# A nanobody on the helices and loops of a TNase-like protein

The surface covered by this nanobody, on a TNase-like domain-containing protein from Cytophagia, centred on a helix displaying tryptophan, methionine and arginine side chains. The neighbouring loops added a leucine, another arginine and several acidic residues.

Target sequence: MKSTLICLLILCSIPLSAEELHGVITRVVDGNTVILATPDYEDLTILLKGIDSPESGQRFSDESRRLLENLLLGKRVSVQIHGKDRHGNRLAIFQVNGVDPRRELVKHGLAWTLEEDPELEAVREEARAQGKGIWEEADPTPPWIYRRQQAMLQVKSS

Starting nanobody: QVQLQESGGGLVQPGGSLRLSCAASGSISSRILMGWYRQAPGKQREQVATIFGQTYTNYADSVKGRFTISRDNAKNTVYLQMNSLKPEDTAVYYCNAIDIYSRKWTEWSWGQGTQVTVSS

Predicted structure:
């Protein structure tokens, strides 16, 4: 009698580690952020996992957004969800026509890599060696540093 | 959330060295950007150094070549090695942690600070 309840509890406790969503990219917000429409969600915010693209106000911000638009806008995609940020926005990995949009951004020096994918890191090193985009400068400011600098300027100095 | 505790501050002569430590409760994940900031009396808090992952370090121009940020994930600790200290390095030094995807200043985790005083 007790063993039957234990087996049932084990089955109920198996976590679902990955979510897959199918839909259309209806908008590209920036070089890191897209909006996905699915049957269940009209405006789902998707972040590209493992990269960070120039912020508004940094060089190449518009170029990153436009490259991502050219690759993704209006495309039907199948995205794999690999977690969420602190605001509940989904972090995703996917391809369109065999192309990973993260790889294209990084290849052109239009995004930074976050050390989560060794192949993306190799593409970043090649782009840096060739002086692509962001890497035209010897010491470019990463977006996560730029965001912190901008946030510090908004701190009240009384 | 990550709780941060700084240590290693003190009084030192110009040209001296100090090593600051920032112990974290919890884990320092690959998504966490760690940094050192400082604030002198009457001045704004300023970025000194940051570390993300294994390869991304950034330094304020005023400390490049003198300060080195590093981390030891096994000890949940981030370090700031400060060499060739100058009187203008006198400040309270704060450790900071934030998720790299964060867009909001109010979501930063800060330590309590440690005083560094450089004077003869």

All structures and outcomes were computed rather than measured, with the effect of each change inferred from the predicted interface. Each step altered the best design so far, the incumbent, and every substitution was in the binder.

## CDR3 and CDR2 around the helix

The first step, D99R+I100V, was predicted to destabilize the complex severely. Binder Asp99 had rested against target Arg86, while binder Ile100 lay on target Leu114 and Trp144 and made a backbone hydrogen bond to target Arg147. The variant could not be placed reliably. Charge repulsion and a smaller hydrophobic side chain were both plausible causes, and the starting design stayed.

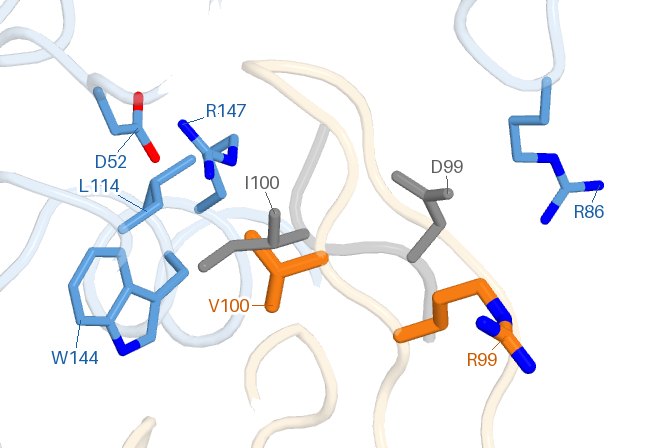
D99R+I100V near target Arg86, Leu114, Trp144 and Arg147, with old side chains in gray, new ones in orange and target residues in blue. The close-ups each come from a single predicted structure, whose polar contacts are dashed; the text follows the consensus of the predictions, so the two can differ.

With T55I+W108D, the modelled interaction got stronger, and the pair was carried forward. Binder Ile55 kept the backbone hydrogen bond to target Glu115 and replaced threonine's side-chain bond with packing. Binder Trp108 had covered target Arg148, Ala151 and Met152. The aspartate instead formed a salt bridge with that arginine, which binder Trp105 now also touched, although framework residues Tyr37 and Thr50 lost some packing. The new charge pair was an attractive explanation, but neither substitution was tested alone.

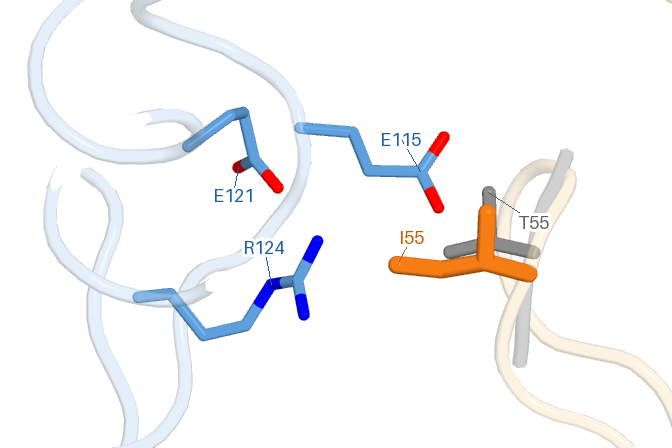
T55I beside target Glu115, Glu121 and Arg124.

## The face around target Trp144 and Asp139

F52W made predicted affinity far lower. Binder Phe52 had sat against target Leu114 and Trp144, a good hydrophobic match for a phenyl ring. Tryptophan gave no dependable binding pose, perhaps because its larger indole did not fit there.

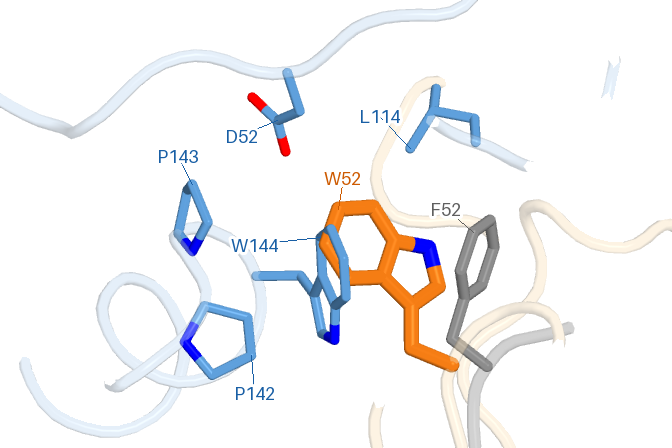
F52W laid onto the earlier design's pose, with target Leu114, Pro142, Pro143 and Trp144.

N58R, also in CDR2, was predicted to be helpful and joined the incumbent. Binder Asn58 had no persistent partner in the preceding design. Arginine formed a salt bridge with target Asp139, hydrogen-bonded to the backbone of target Pro140, and lay along target Pro142 and Ile145. Its length and positive tip apparently suited a loop that asparagine could not engage.

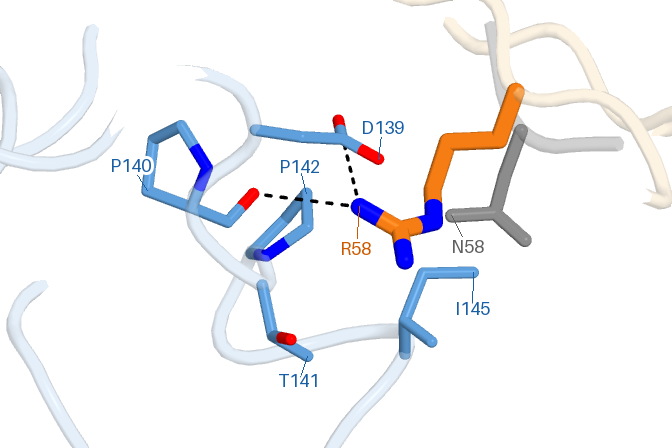
N58R with target Asp139, Pro140, Pro142 and Ile145.

The modelled interaction became much weaker with Y56P+R103Y. Binder Tyr56, in CDR2, had nestled against target Trp112, Thr113 and Trp144, hydrogen-bonding to the threonine's backbone and side chain. Binder Arg103, in CDR3, had paired with target Glu55 and leaned on target Arg147. No trustworthy pose emerged, so the lost ring, proline's backbone constraint and the lost charge all remained suspects.

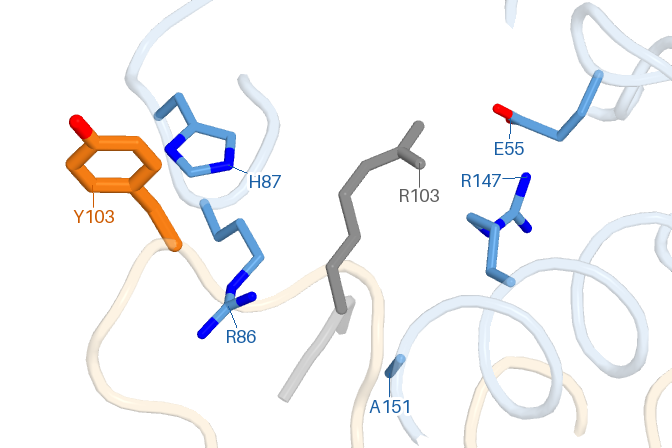
R103Y laid onto the earlier design's pose, near target Glu55, Arg86 and Arg147.

F52Y left predicted affinity essentially unchanged, and the incumbent kept phenylalanine. The tyrosine preserved the packing against target Leu114 and Trp144 and added a hydrogen bond to the leucine's backbone. That bond may only have repaid the cost of taking a hydroxyl out of water. Elsewhere, binder Arg31 paired with target Glu116 but also approached the like charge of target Lys49.

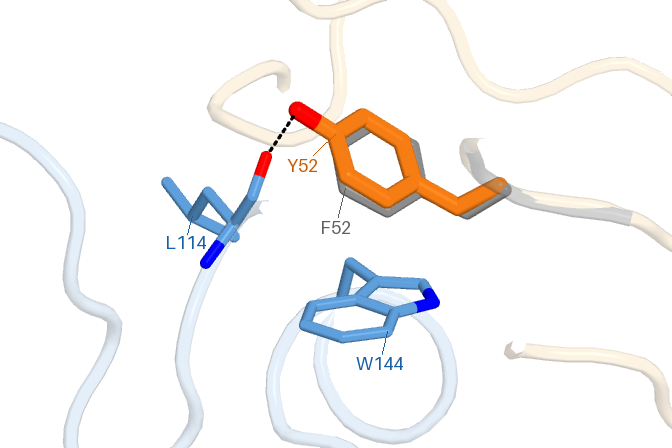
F52Y with target Leu114 and Trp144.

R58S was predicted to be very harmful. Serine was too short and lacked the charge to reproduce arginine's contacts with target Asp139, Pro140, Pro142 and Ile145, and the nanobody's placement became uncertain. Those contacts did not fully explain the severity, since earlier designs had docked with asparagine there.

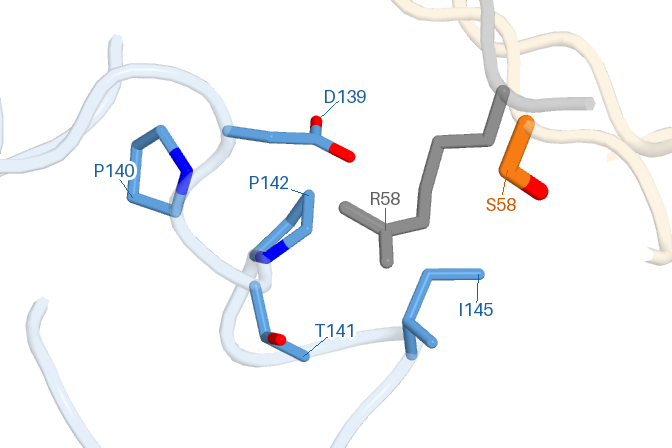
R58S alongside target Asp139, Pro140, Pro142 and Ile145.

## The loops bearing target Arg86 and Leu114

R31L, in CDR1, was predicted to stabilize the complex and was retained. Binder Arg31 had only grazed target Asp85 and Arg86, whereas leucine settled against target Leu114, which binder Phe52 and Ile100 already touched. Exchanging a poorly used charge for an extension of this hydrophobic cluster probably accounted for the gain.

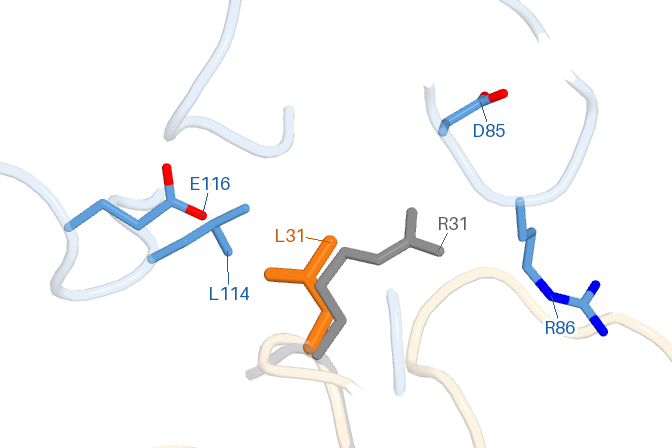
R31L among target Asp85, Arg86, Leu114 and Glu116.

Predicted affinity was far lower after D99L. Binder Asp99 had both packed and formed a salt bridge with target Arg86, which leucine scarcely reached. New salt bridges from binder Lys64 and Arg103, to target Asp139 and Asp30 respectively, did not compensate, and binder Arg58 and Tyr101 lost contacts. This suggested that the negative charge at position 99 mattered, consistent with the first step.

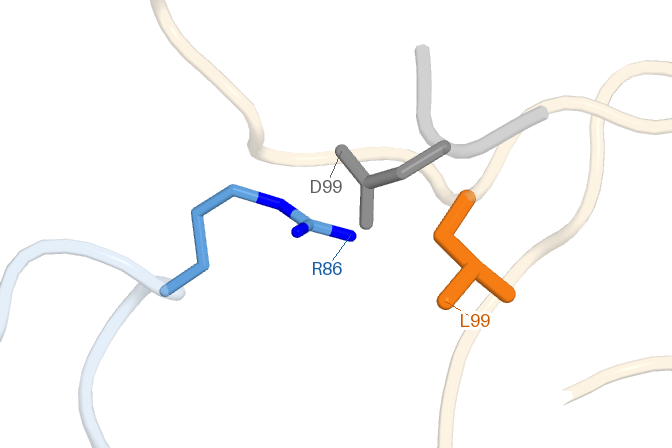
D99L next to target Arg86.

T50V+G53P, in CDR2, was predicted to destabilize the complex greatly. Binder Thr50 and Gly53 had merely brushed target Ile145 and Glu115 respectively, yet the variant found no convincing pose. Direct contacts did not explain this. Proline may have distorted a turn that needed glycine's flexibility, though its effect was not isolated.

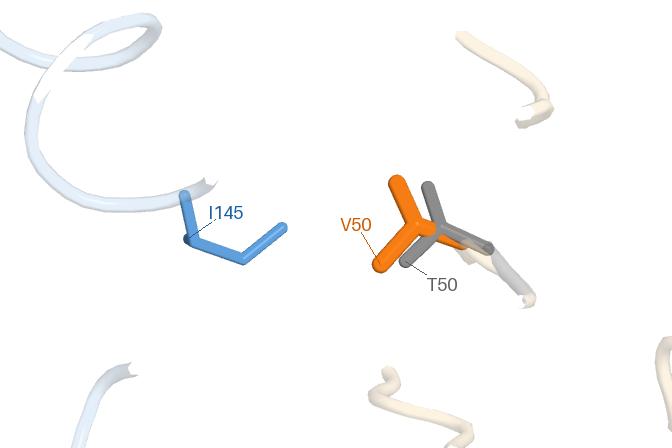
T50V beside target Ile145.

With F52H, the modelled interaction got weaker. Histidine still lay against target Leu114 and Trp144, but binder Leu31 lost its hold on that leucine, while CDR3 picked up contacts with target Leu47 and His87. Taken with the tyrosine and tryptophan results, this suggested that the site preferred a six-membered ring to either a smaller polar ring or a bulkier one.

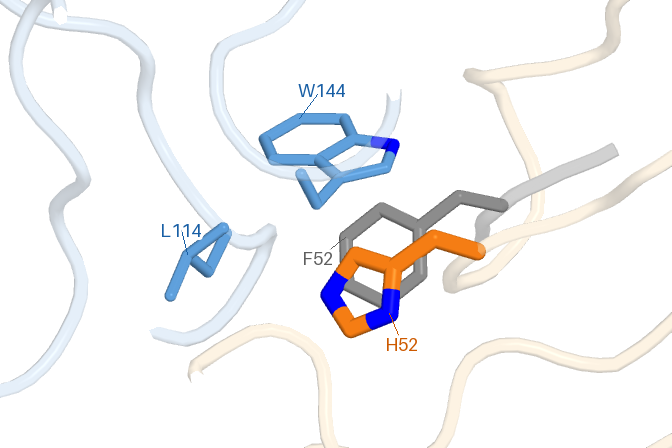
F52H with target Leu114 and Trp144.

## The helix and its charged surroundings

R103L+D108N was predicted to be harmful. Binder Leu103 still touched target Arg147 and removed the close approach of like charges, but gave up the salt bridge to target Glu55. Binder Asn108 made no lasting contact where aspartate had paired with target Arg148. Packing around target Leu114 also thinned. Either lost salt bridge could have contributed.

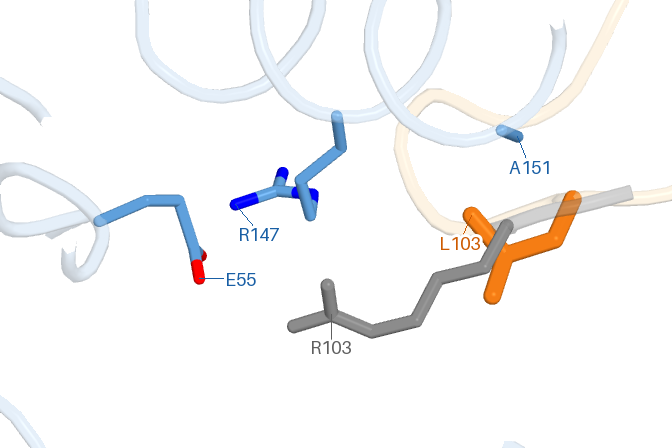
R103L near target Glu55, Arg147 and Ala151.

R58N, a return to the starting residue, lowered predicted affinity. Asparagine again found no stable partner in place of arginine's contacts around target Asp139, and binder Leu31 slipped off target Leu114. The comparison thus favored arginine in both directions.

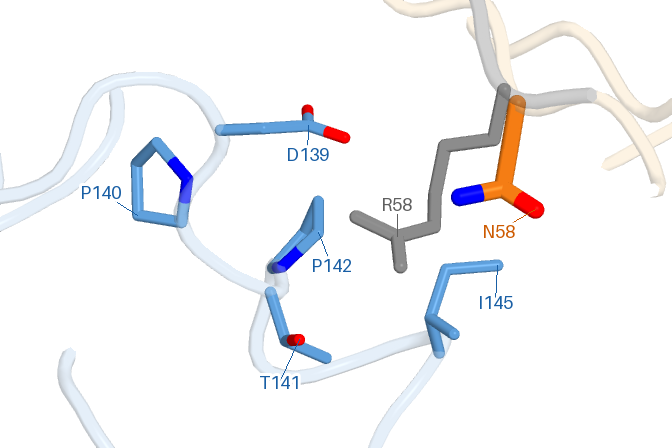
R58N with target Asp139, Pro140, Pro142 and Ile145.

Y101P made the modelled interaction far weaker. Binder Tyr101, in CDR3, had hydrogen-bonded to the backbone of target Ile51 and rested on target Asp52 and Arg147. Proline only skimmed target Asp85. Binder Ile100 also left target Leu114, binder Glu107 lost its salt bridge to target Arg86, and binder Arg103 shifted its contacts, which pointed to a wider rearrangement of the loop.

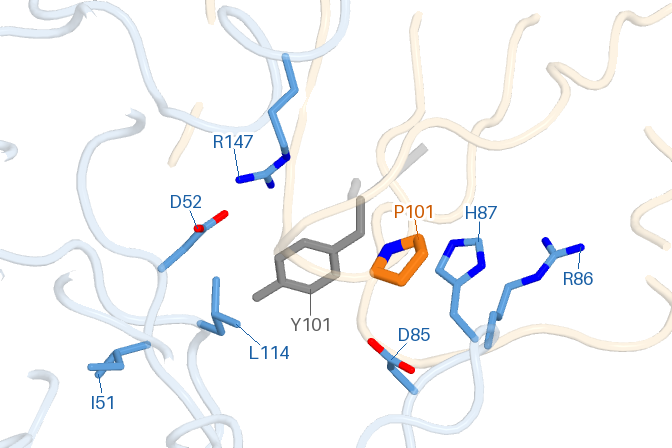
Y101P among target Ile51, Asp52, Asp85 and Arg147.

S30Y+W105E was predicted to be strongly harmful. In CDR1, binder Ser30 had hardly met target Glu116, whereas tyrosine packed against it and hydrogen-bonded to it and to target Lys49. In CDR3, binder Trp105 had spanned target Arg148, Ala151 and Met152 and bonded to the arginine's backbone, while glutamate kept only the methionine contact. Losing the indole's broad cover of the helix probably outweighed the CDR1 gains, although the substitutions were not separated.

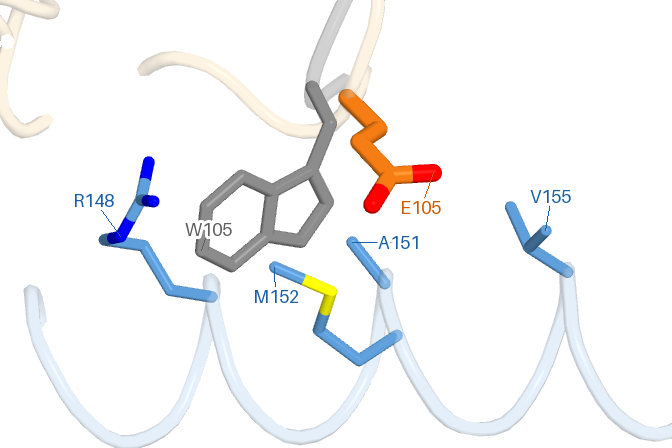
W105E with target Arg148, Ala151, Met152 and Val155.

## The whole interface

The best design carried R31L+T55I+N58R+W108D. Its interface was modelled with confidence, and its predicted affinity was far higher than that of the starting nanobody.

Final sequence: QVQLQESGGGLVQPGGSLRLSCAASGSISSLILMGWYRQAPGKQREQVATIFGQIYTRYADSVKGRFTISRDNAKNTVYLQMNSLKPEDTAVYYCNAIDIYSRKWTEDSWGQGTQVTVSS

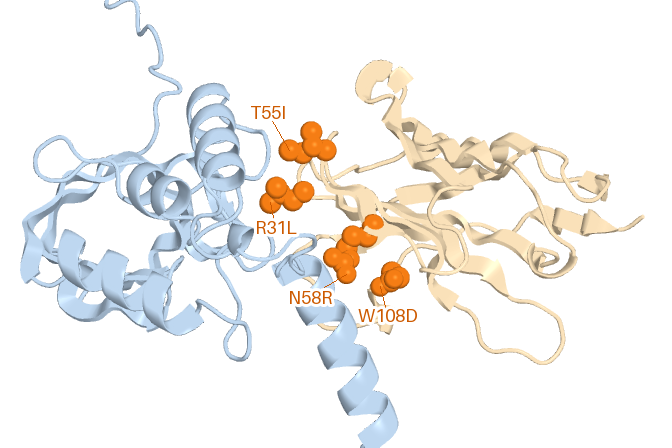
The final complex, with the target in pale blue, the binder in pale orange and side chains that differ from the start as orange spheres.

The predictions favored a hydrophobic centre over target Leu114 and Trp144, built from binder Leu31, Ile100, Tyr56 and phenylalanine or tyrosine at position 52. They also favored keeping the large aromatic side chains of binder Tyr101 and Trp105 against the helix. Around that centre they preferred complementary charges, most clearly binder Arg58 for target Asp139 and binder Asp99 for target Arg86. Binder Asp108 and Arg103 fitted the same pattern opposite target Arg148 and Glu55, although they, like binder positions 55, 56, 100 and 105, were changed only in pairs.

The predictions argued against tryptophan or histidine at binder position 52, short side chains at 58, and neutralizing the paired charges. They also disfavored every variant that put proline into CDR2 or CDR3.